Designing a minibinder against a cupin domain-containing protein

The target was a cupin domain-containing protein from a Deltaproteobacteria bacterium: MMARAWELLETLDLAPHPEGGFYRRTYLSPHTLPPECLPPGFEGSRHLASAIVYLLMGHQKSVLHRIKSDELWHFHEGSPLIVYSIDIHGNLEEQKLGSNPGLGESYQVLVPAGRWFGAMVQQRDGFSLAGCTVFPGFDFQDFELGNRESLMAMYPQHRTLIRRLTH

The starting binder had 78 residues: MTEEEKEKLLEKLSKEYEKELKAGLKDDDEDEEKYDKAYEMALKVIFELRKRGAKLSAEELSDAFEEVFEEFYEVVQQ

Here is the predicted structure of the unmutated complex.
Amino acid sequence: MMARAWELLETLDLAPHPEGGFYRRTYLSPHTLPPECLPPGFEGSRHLASAIVYLLMGHQKSVLHRIKSDELWHFHEGSPLIVYSIDIHGNLEEQKLGSNPGLGESYQVLVPAGRWFGAMVQQRDGFSLAGCTVFPGFDFQDFELGNRESLMAMYPQHRTLIRRLTH
Amino acid sequence: MTEEEKEKLLEKLSKEYEKELKAGLKDDDEDEEKYDKAYEMALKVIFELRKRGAKLSAEELSDAFEEVFEEFYEVVQQ
Repeated sequence: MMARAWELLETLDLAPHPEGGFYRRTYLSPHTLPPECLPPGFEGSRHLASAIVYLLMGHQKSVLHRIKSDELWHFHEGSPLIVYSIDIHGNLEEQKLGSNPGLGESYQVLVPAGRWFGAMVQQRDGFSLAGCTVFPGFDFQDFELGNRESLMAMYPQHRTLIRRLTH
Repeated sequence: MTEEEKEKLLEKLSKEYEKELKAGLKDDDEDEEKYDKAYEMALKVIFELRKRGAKLSAEELSDAFEEVFEEFYEVVQQ
């Protein structure tokens, strides 16, 4: 295990996330929007935006989940992170979050609202540190962990990926 | 916390989480799934060790994790 990843966990005071990995919220907008000012499907008010720092150790996963907000990932340190998403038509998108554009990596990756998405660390003996910003701000009432059986029934063409990114 | 106390706490947590690891194994788990379950459970041990007040350097945390993970990986291969 990379000692750097443990140093980051300590210095950033990270805690486990239900999707997997470790996180800490670094920003929560003090301004809220009432439901009539939010896209359809939100129950109650939401903060304008929130952000976390997110650490994923090499064999950890961000398991498939979805939220009702767009989520923008920002690369910070370590291995490239592979972000997987499945759109409403069942199309799988793989995007590499990382620091080398010449290798097809992006410093930022957007996951549009409503997609099932997850992530794996490309270098399994390493780690990935990223920022994640959510608009409207994150609330656990919007957070849905993917159920393996349900997702496999819905997207049988992605059974192998779903098995790797679910419990 | 003394070094002896840290080691005893690590041994206690490892035994507790080993039971949880075994209980969470499924008959149809593939080798990679077993590896990942052992990996995640070892992370939980080290995170809990820190949470209980054990102060360890990054290198000590890394070493402790590797030791627990190797033990847990042997367990899931049985």

The target's site ran from a nonpolar patch (Trp6, Leu9, Pro16, Phe22, Met57), past a loop bearing His59, Gln60 and Lys61, to Arg124, Arg148, Arg163 and Arg164. The binder met it with its second and third helices and an acidic loop. All structures and outcomes here were computed, not measured.

Each round altered the parent, the best design so far. Replaced residues belong to the binder, and their contact partners to the target.

1. We began with glutamate 33 to valine, tyrosine 35 to proline and leucine 43 to phenylalanine. Glu33 had paired with Arg148 and Arg163, Tyr35 had touched His59, and Leu43 had met Trp6, Met57 and Gln60. Computed binding went down sharply. Phe43 added Phe22, but the lost salt bridges and a proline within a helix probably outweighed that.

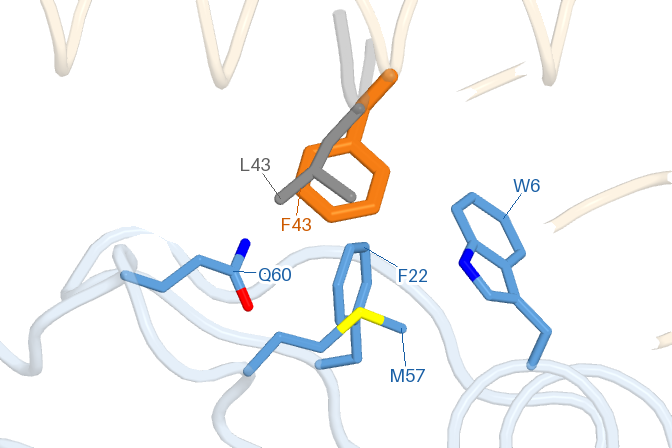
Leucine 43 (gray) to phenylalanine (orange), with target Trp6, Phe22, Met57 and Gln60 (blue). In every panel, a dashed line is a polar contact in that particular model; a bond that most other predictions lack is treated as absent in the text.

2. Next came tyrosine 39 to methionine and leucine 61 to isoleucine. Tyr39 had lain against Met57, His59 and Gln60, hydrogen bonding to Gly58's backbone; Leu61 had touched Trp6. The design was predicted to bind far worse. Ile61 still reached Trp6, whereas Met39 kept only His59, suggesting that the ring mattered.

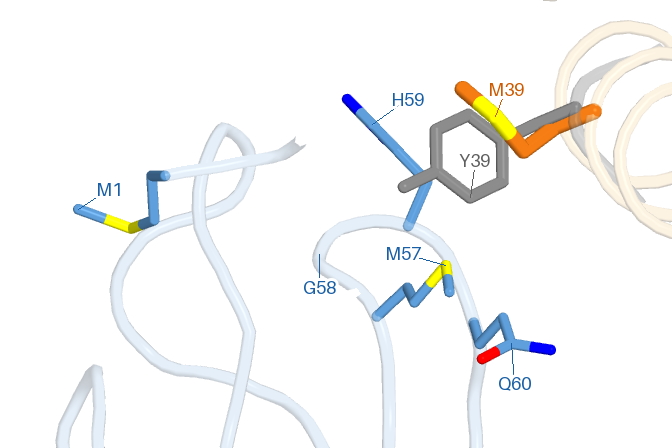
Tyrosine 39 to methionine, beside target Met57 through Gln60.

3. This round tried glutamate 32 to serine and glutamate 59 to aspartate. Glu32 had paired with Arg124 and Arg164, while Glu59 had grazed Ala3. The pair was predicted to be neutral, and the parent stayed. Ser32 made no lasting contact, so those bridges seemed dispensable.

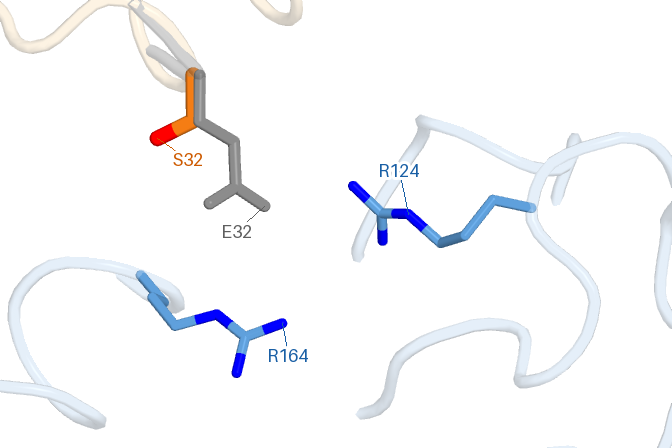
Glutamate 32 to serine, near target Arg124 and Arg164.

4. Glutamate 32 to valine came with aspartate 36 to asparagine and phenylalanine 65 to leucine. Near Glu32's arginine partners, Asp36 had engaged His59, Lys61 and Arg124; Phe65 had touched Trp6. The set was expected to reduce affinity greatly. The binder could not be placed reliably, leaving no contacts to interpret.

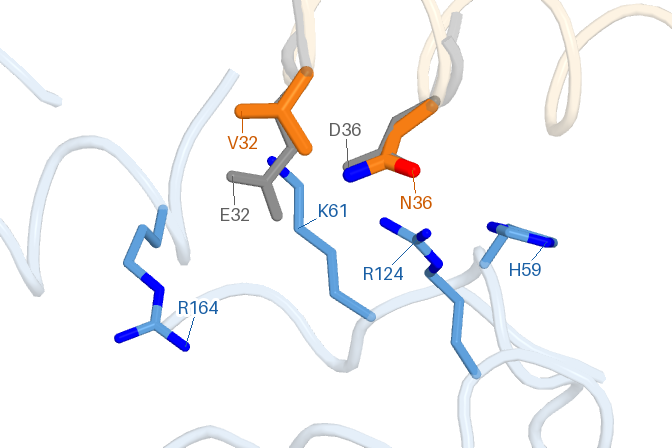
Aspartate 36 to asparagine and glutamate 32 to valine, near target Lys61, Arg124 and Arg164.

5. The replacements were aspartate 36 to glutamine, leucine 61 to histidine and glutamate 66 to methionine. Asp36 had bridged Lys61 and Arg124, Leu61 had met Trp6, and Glu66 had lacked a steady partner. Computed binding went down. His61 retained Trp6, but Gln36 merely rested against Lys61, so the missing charge was a plausible cause.

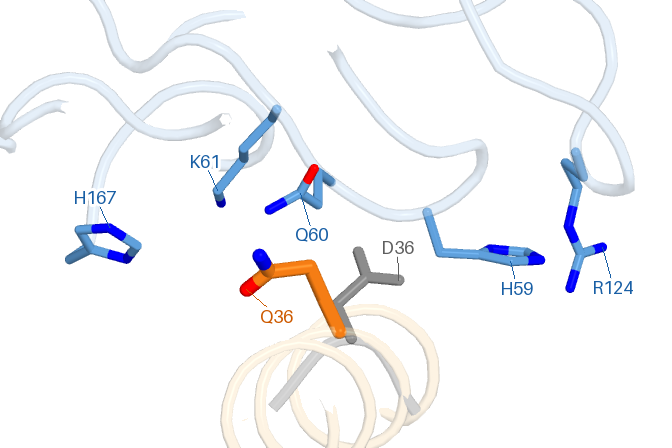
Aspartate 36 to glutamine, near target His59, Lys61 and Arg124.

6. Glutamate 30 to tyrosine and isoleucine 46 to histidine altered partners of Arg163 and Trp6, respectively. They were predicted to be strongly deleterious. Tyr30 leaned on Arg163 without a salt bridge, and His46 met Trp6, where a polar ring may have fitted poorly.

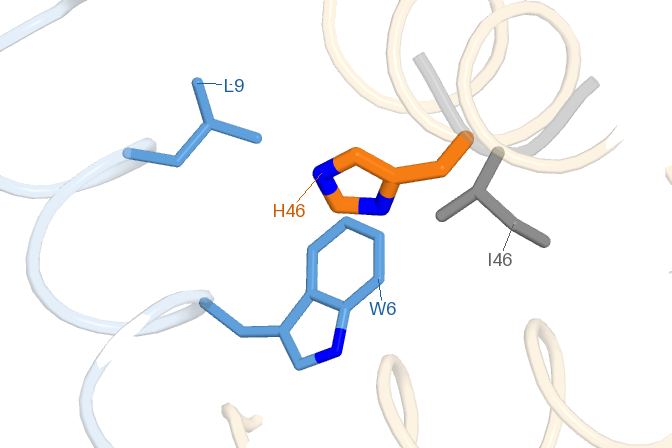
Isoleucine 46 to histidine, beside target Trp6 and Leu9.

7. The third helix received glutamate 59 to aspartate, leucine 61 to tyrosine and glutamate 66 to tyrosine. Only Leu61 had made firm contact, with Trp6. Computed binding held about level, and nothing was kept. Tyr61 stayed on Trp6 and Tyr66 reached Met2, apparently to little net effect.

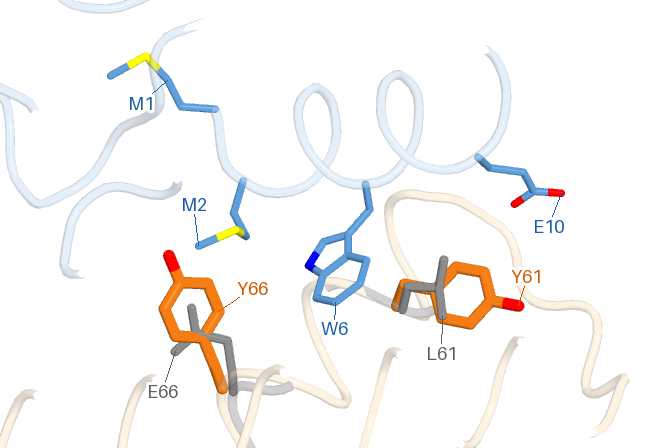
Leucine 61 and glutamate 66 to tyrosine, near target Met2 and Trp6.

8. Then came tyrosine 39 to alanine, phenylalanine 47 to tyrosine and alanine 58 to isoleucine. Tyr39 had covered the His59 loop; Phe47 had touched Leu9, Ala15, Pro16 and Phe22; Ala58 had met Ala3, Trp6 and Glu7. The trio was expected to hurt badly. Ala39 held only His59, Tyr47 lost Leu9 and Ile58 lost Glu7, so thinner packing was the likely cost.

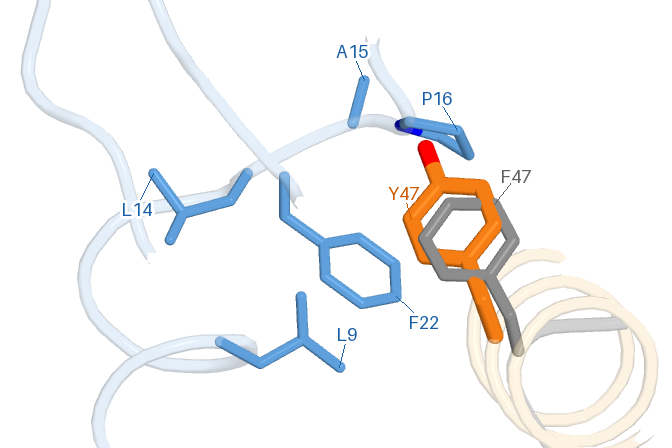
Phenylalanine 47 to tyrosine, near target Leu9, Ala15, Pro16 and Phe22.

9. Serine 62 to alanine and phenylalanine 65 to methionine changed residues resting on Ala3 and Trp6, respectively. The design was predicted to bind about as well, and the parent stood. Ala62 added Met2 and Met65 kept Trp6, perhaps offsetting losses elsewhere, including binder Glu30's salt bridge.

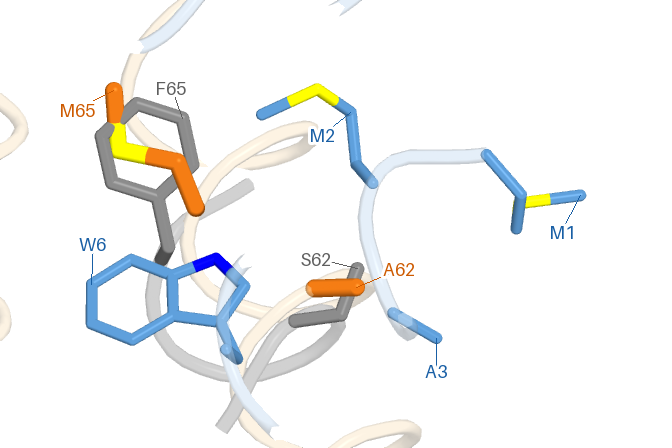
Serine 62 to alanine and phenylalanine 65 to methionine, near target Met2, Ala3 and Trp6.

10. This round combined glutamate 30 to aspartate, leucine 61 to lysine and serine 62 to glutamine. The old residues had contacted Arg163, Trp6 and Ala3, respectively. Computed binding went up, and this design became the parent. Asp30 bridged Arg163 and Arg164, binder Lys61 lay along Trp6 while pairing with Glu10, and Gln62 touched Met2 and hydrogen bonded to Trp6. These added polar contacts probably helped, though no single replacement could be credited.

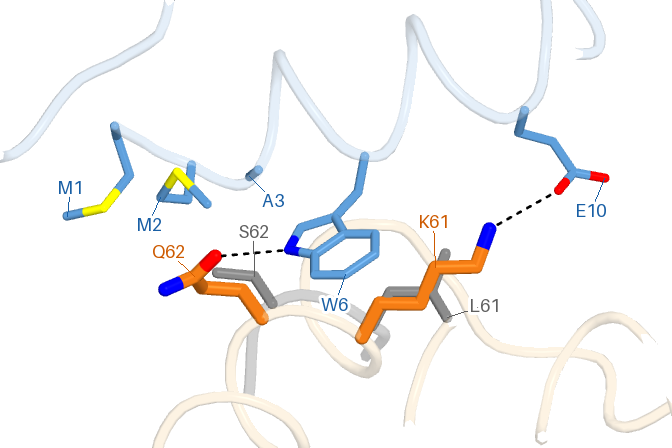
Serine 62 to glutamine and leucine 61 to lysine, near target Met2, Trp6 and Glu10.

11. Aspartate 29 to leucine joined tyrosine 39 to alanine and phenylalanine 47 to tyrosine. Asp29 had brushed Arg163, Tyr39 had covered the His59 loop, and Phe47 had occupied the patch around Pro16. The result was predicted to bind far worse. Tyr47 kept most of its partners but Ala39 only His59, again pointing toward the missing ring.

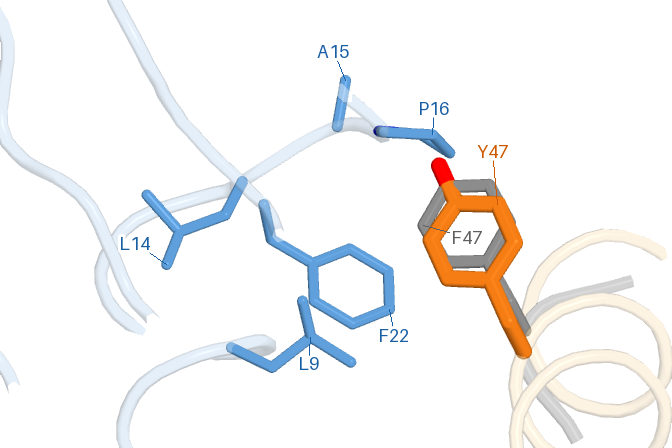
Phenylalanine 47 to tyrosine, beside target Leu9, Pro16 and Phe22.

12. Next were lysine 26 to isoleucine, aspartate 28 to glycine and glutamine 62 to arginine. Lys26, close to the like-charged Arg148, had hydrogen bonded to His167's backbone, Asp28 to Arg163, and Gln62 to Trp6. Computed binding went down steeply. Those bonds vanished, as did binder Asp30's salt bridges, possibly because glycine loosened the loop.

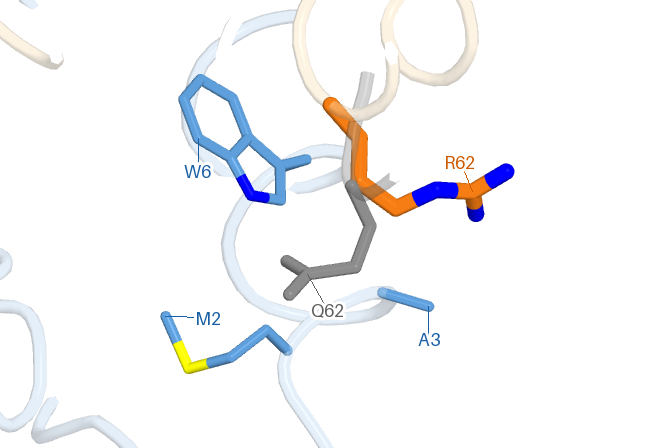
Glutamine 62 to arginine, near target Met2, Ala3 and Trp6.

13. Aspartate 29 to asparagine accompanied glutamine 62 to arginine. Asp29 had skimmed Arg163, while Gln62 had engaged Met2 and Trp6. The pair was expected to reduce affinity greatly. Arg62 touched Trp6 without the hydrogen bond and lost Met2. That likely contributed, although the less acidic loop may also have mattered, since binder Asp30 and Glu33 released Arg164.

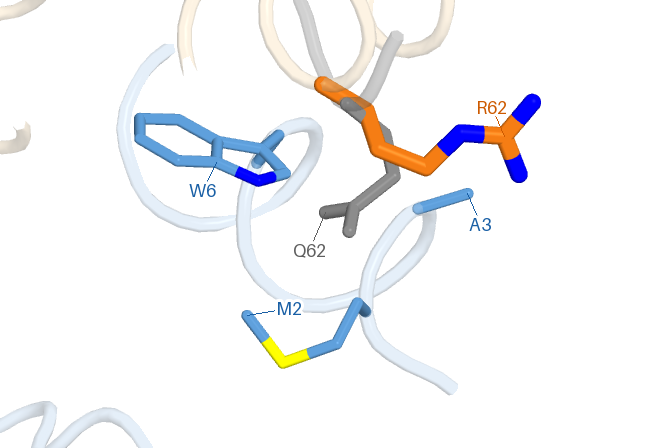
Glutamine 62 to arginine, beside target Met2 and Trp6.

14. Leucine 43 to isoleucine was paired with phenylalanine 47 to tyrosine. Leu43 had touched Trp6, Met57 and Gln60, and Phe47 had met Leu9, Ala15, Pro16 and Phe22. Together they were predicted to be beneficial, and both entered the parent. Ile43 traded Gln60 for Phe22, while Tyr47 gave up only Ala15. The branched isoleucine may have fitted the patch better, and Tyr47 now looked an unlikely cause of the losses in rounds 8 and 11.

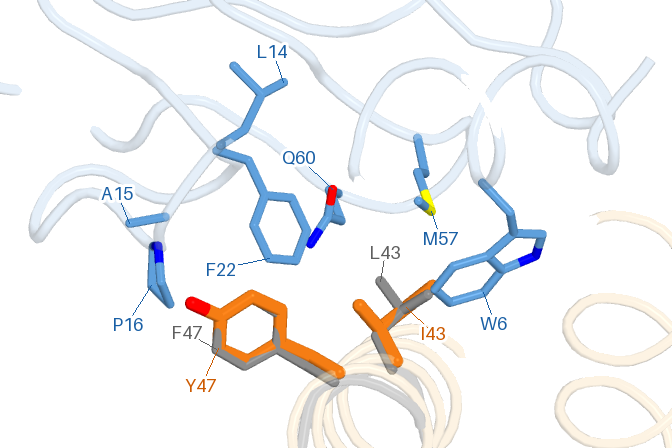
Phenylalanine 47 to tyrosine and leucine 43 to isoleucine, near target Trp6, Pro16, Phe22 and Met57.

15. The replacements here were aspartate 36 to tyrosine and glutamate 40 to alanine. Asp36 had engaged His59, Lys61 and Arg124, and Glu40 had hydrogen bonded to Gln60. They were expected to hurt considerably. Tyr36 touched His59 and hydrogen bonded to Arg124, while Ala40 found no steady partner. Removing acids beside this basic surface was the probable cost.

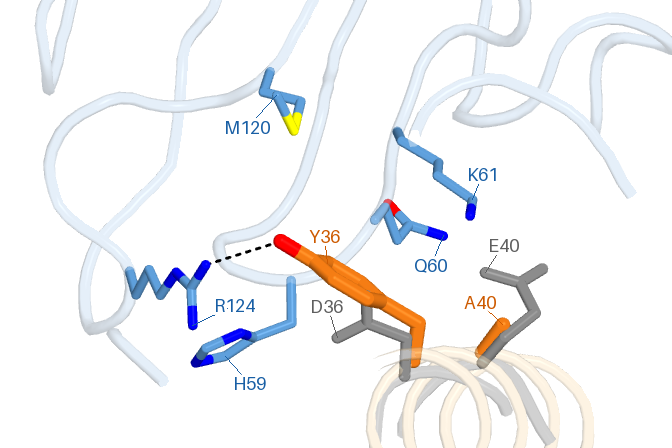
Aspartate 36 to tyrosine and glutamate 40 to alanine, near target His59, Gln60, Lys61 and Arg124.

16. Arginine 50 to serine came with alanine 58 to glycine. Arg50 had paired with Glu10, and Ala58 had touched Ala3 and Glu7. The change was predicted to be neutral and was not kept. Ser50 lost contact and Gly58 only grazed the target; perhaps binder Lys61 sufficed for Glu10.

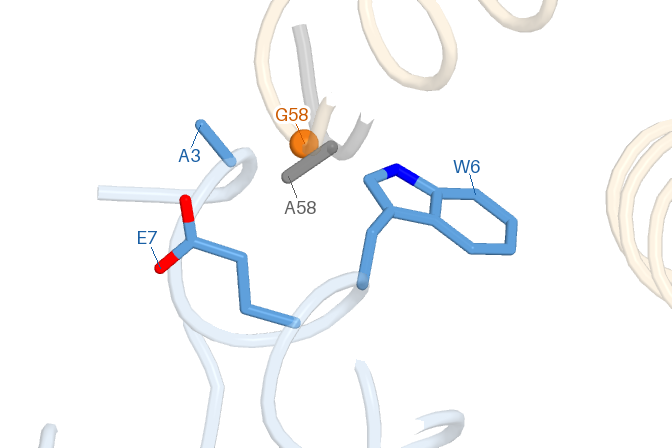
Alanine 58 to glycine, near target Ala3, Trp6 and Glu7.

The best design came from round 14. It carried Asp30, Ile43, Tyr47, Lys61 and Gln62 and was predicted to bind better than the start, with a confidently modelled interface: MTEEEKEKLLEKLSKEYEKELKAGLKDDDDDEEKYDKAYEMAIKVIYELRKRGAKLSAEEKQDAFEEVFEEFYEVVQQ

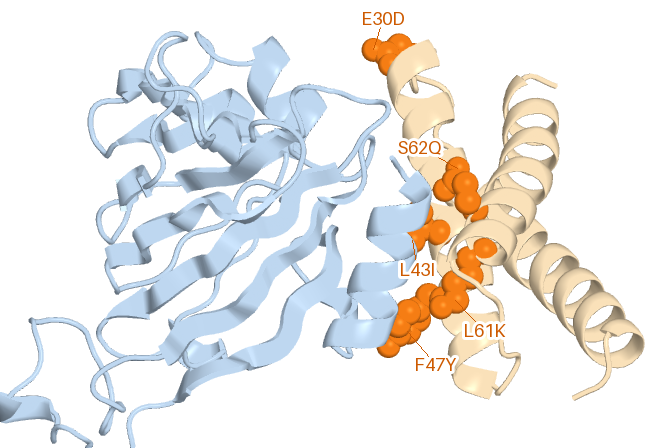
The final complex, target pale blue and binder pale orange, with replaced side chains as orange spheres.

For this target, the predictions favored nonpolar side chains at binder positions 43 and 46 against target Trp6, and an aromatic ring at 47 against target Pro16 and Phe22. They favored binder Tyr39 across the target's His59 loop, and acids at 30, 33 and especially 36 facing its basic residues. At binder positions 61 and 62, lysine and glutamine combined packing on Trp6 with a salt bridge or hydrogen bond. The salt bridges from binder Glu32 and Arg50 appeared optional.

The predictions disfavored designs that removed the ring at 39 or the charge at 36, or placed proline at 35, histidine at 46 or arginine at 62. Because replacements always came in groups, each single-position preference remained an inference.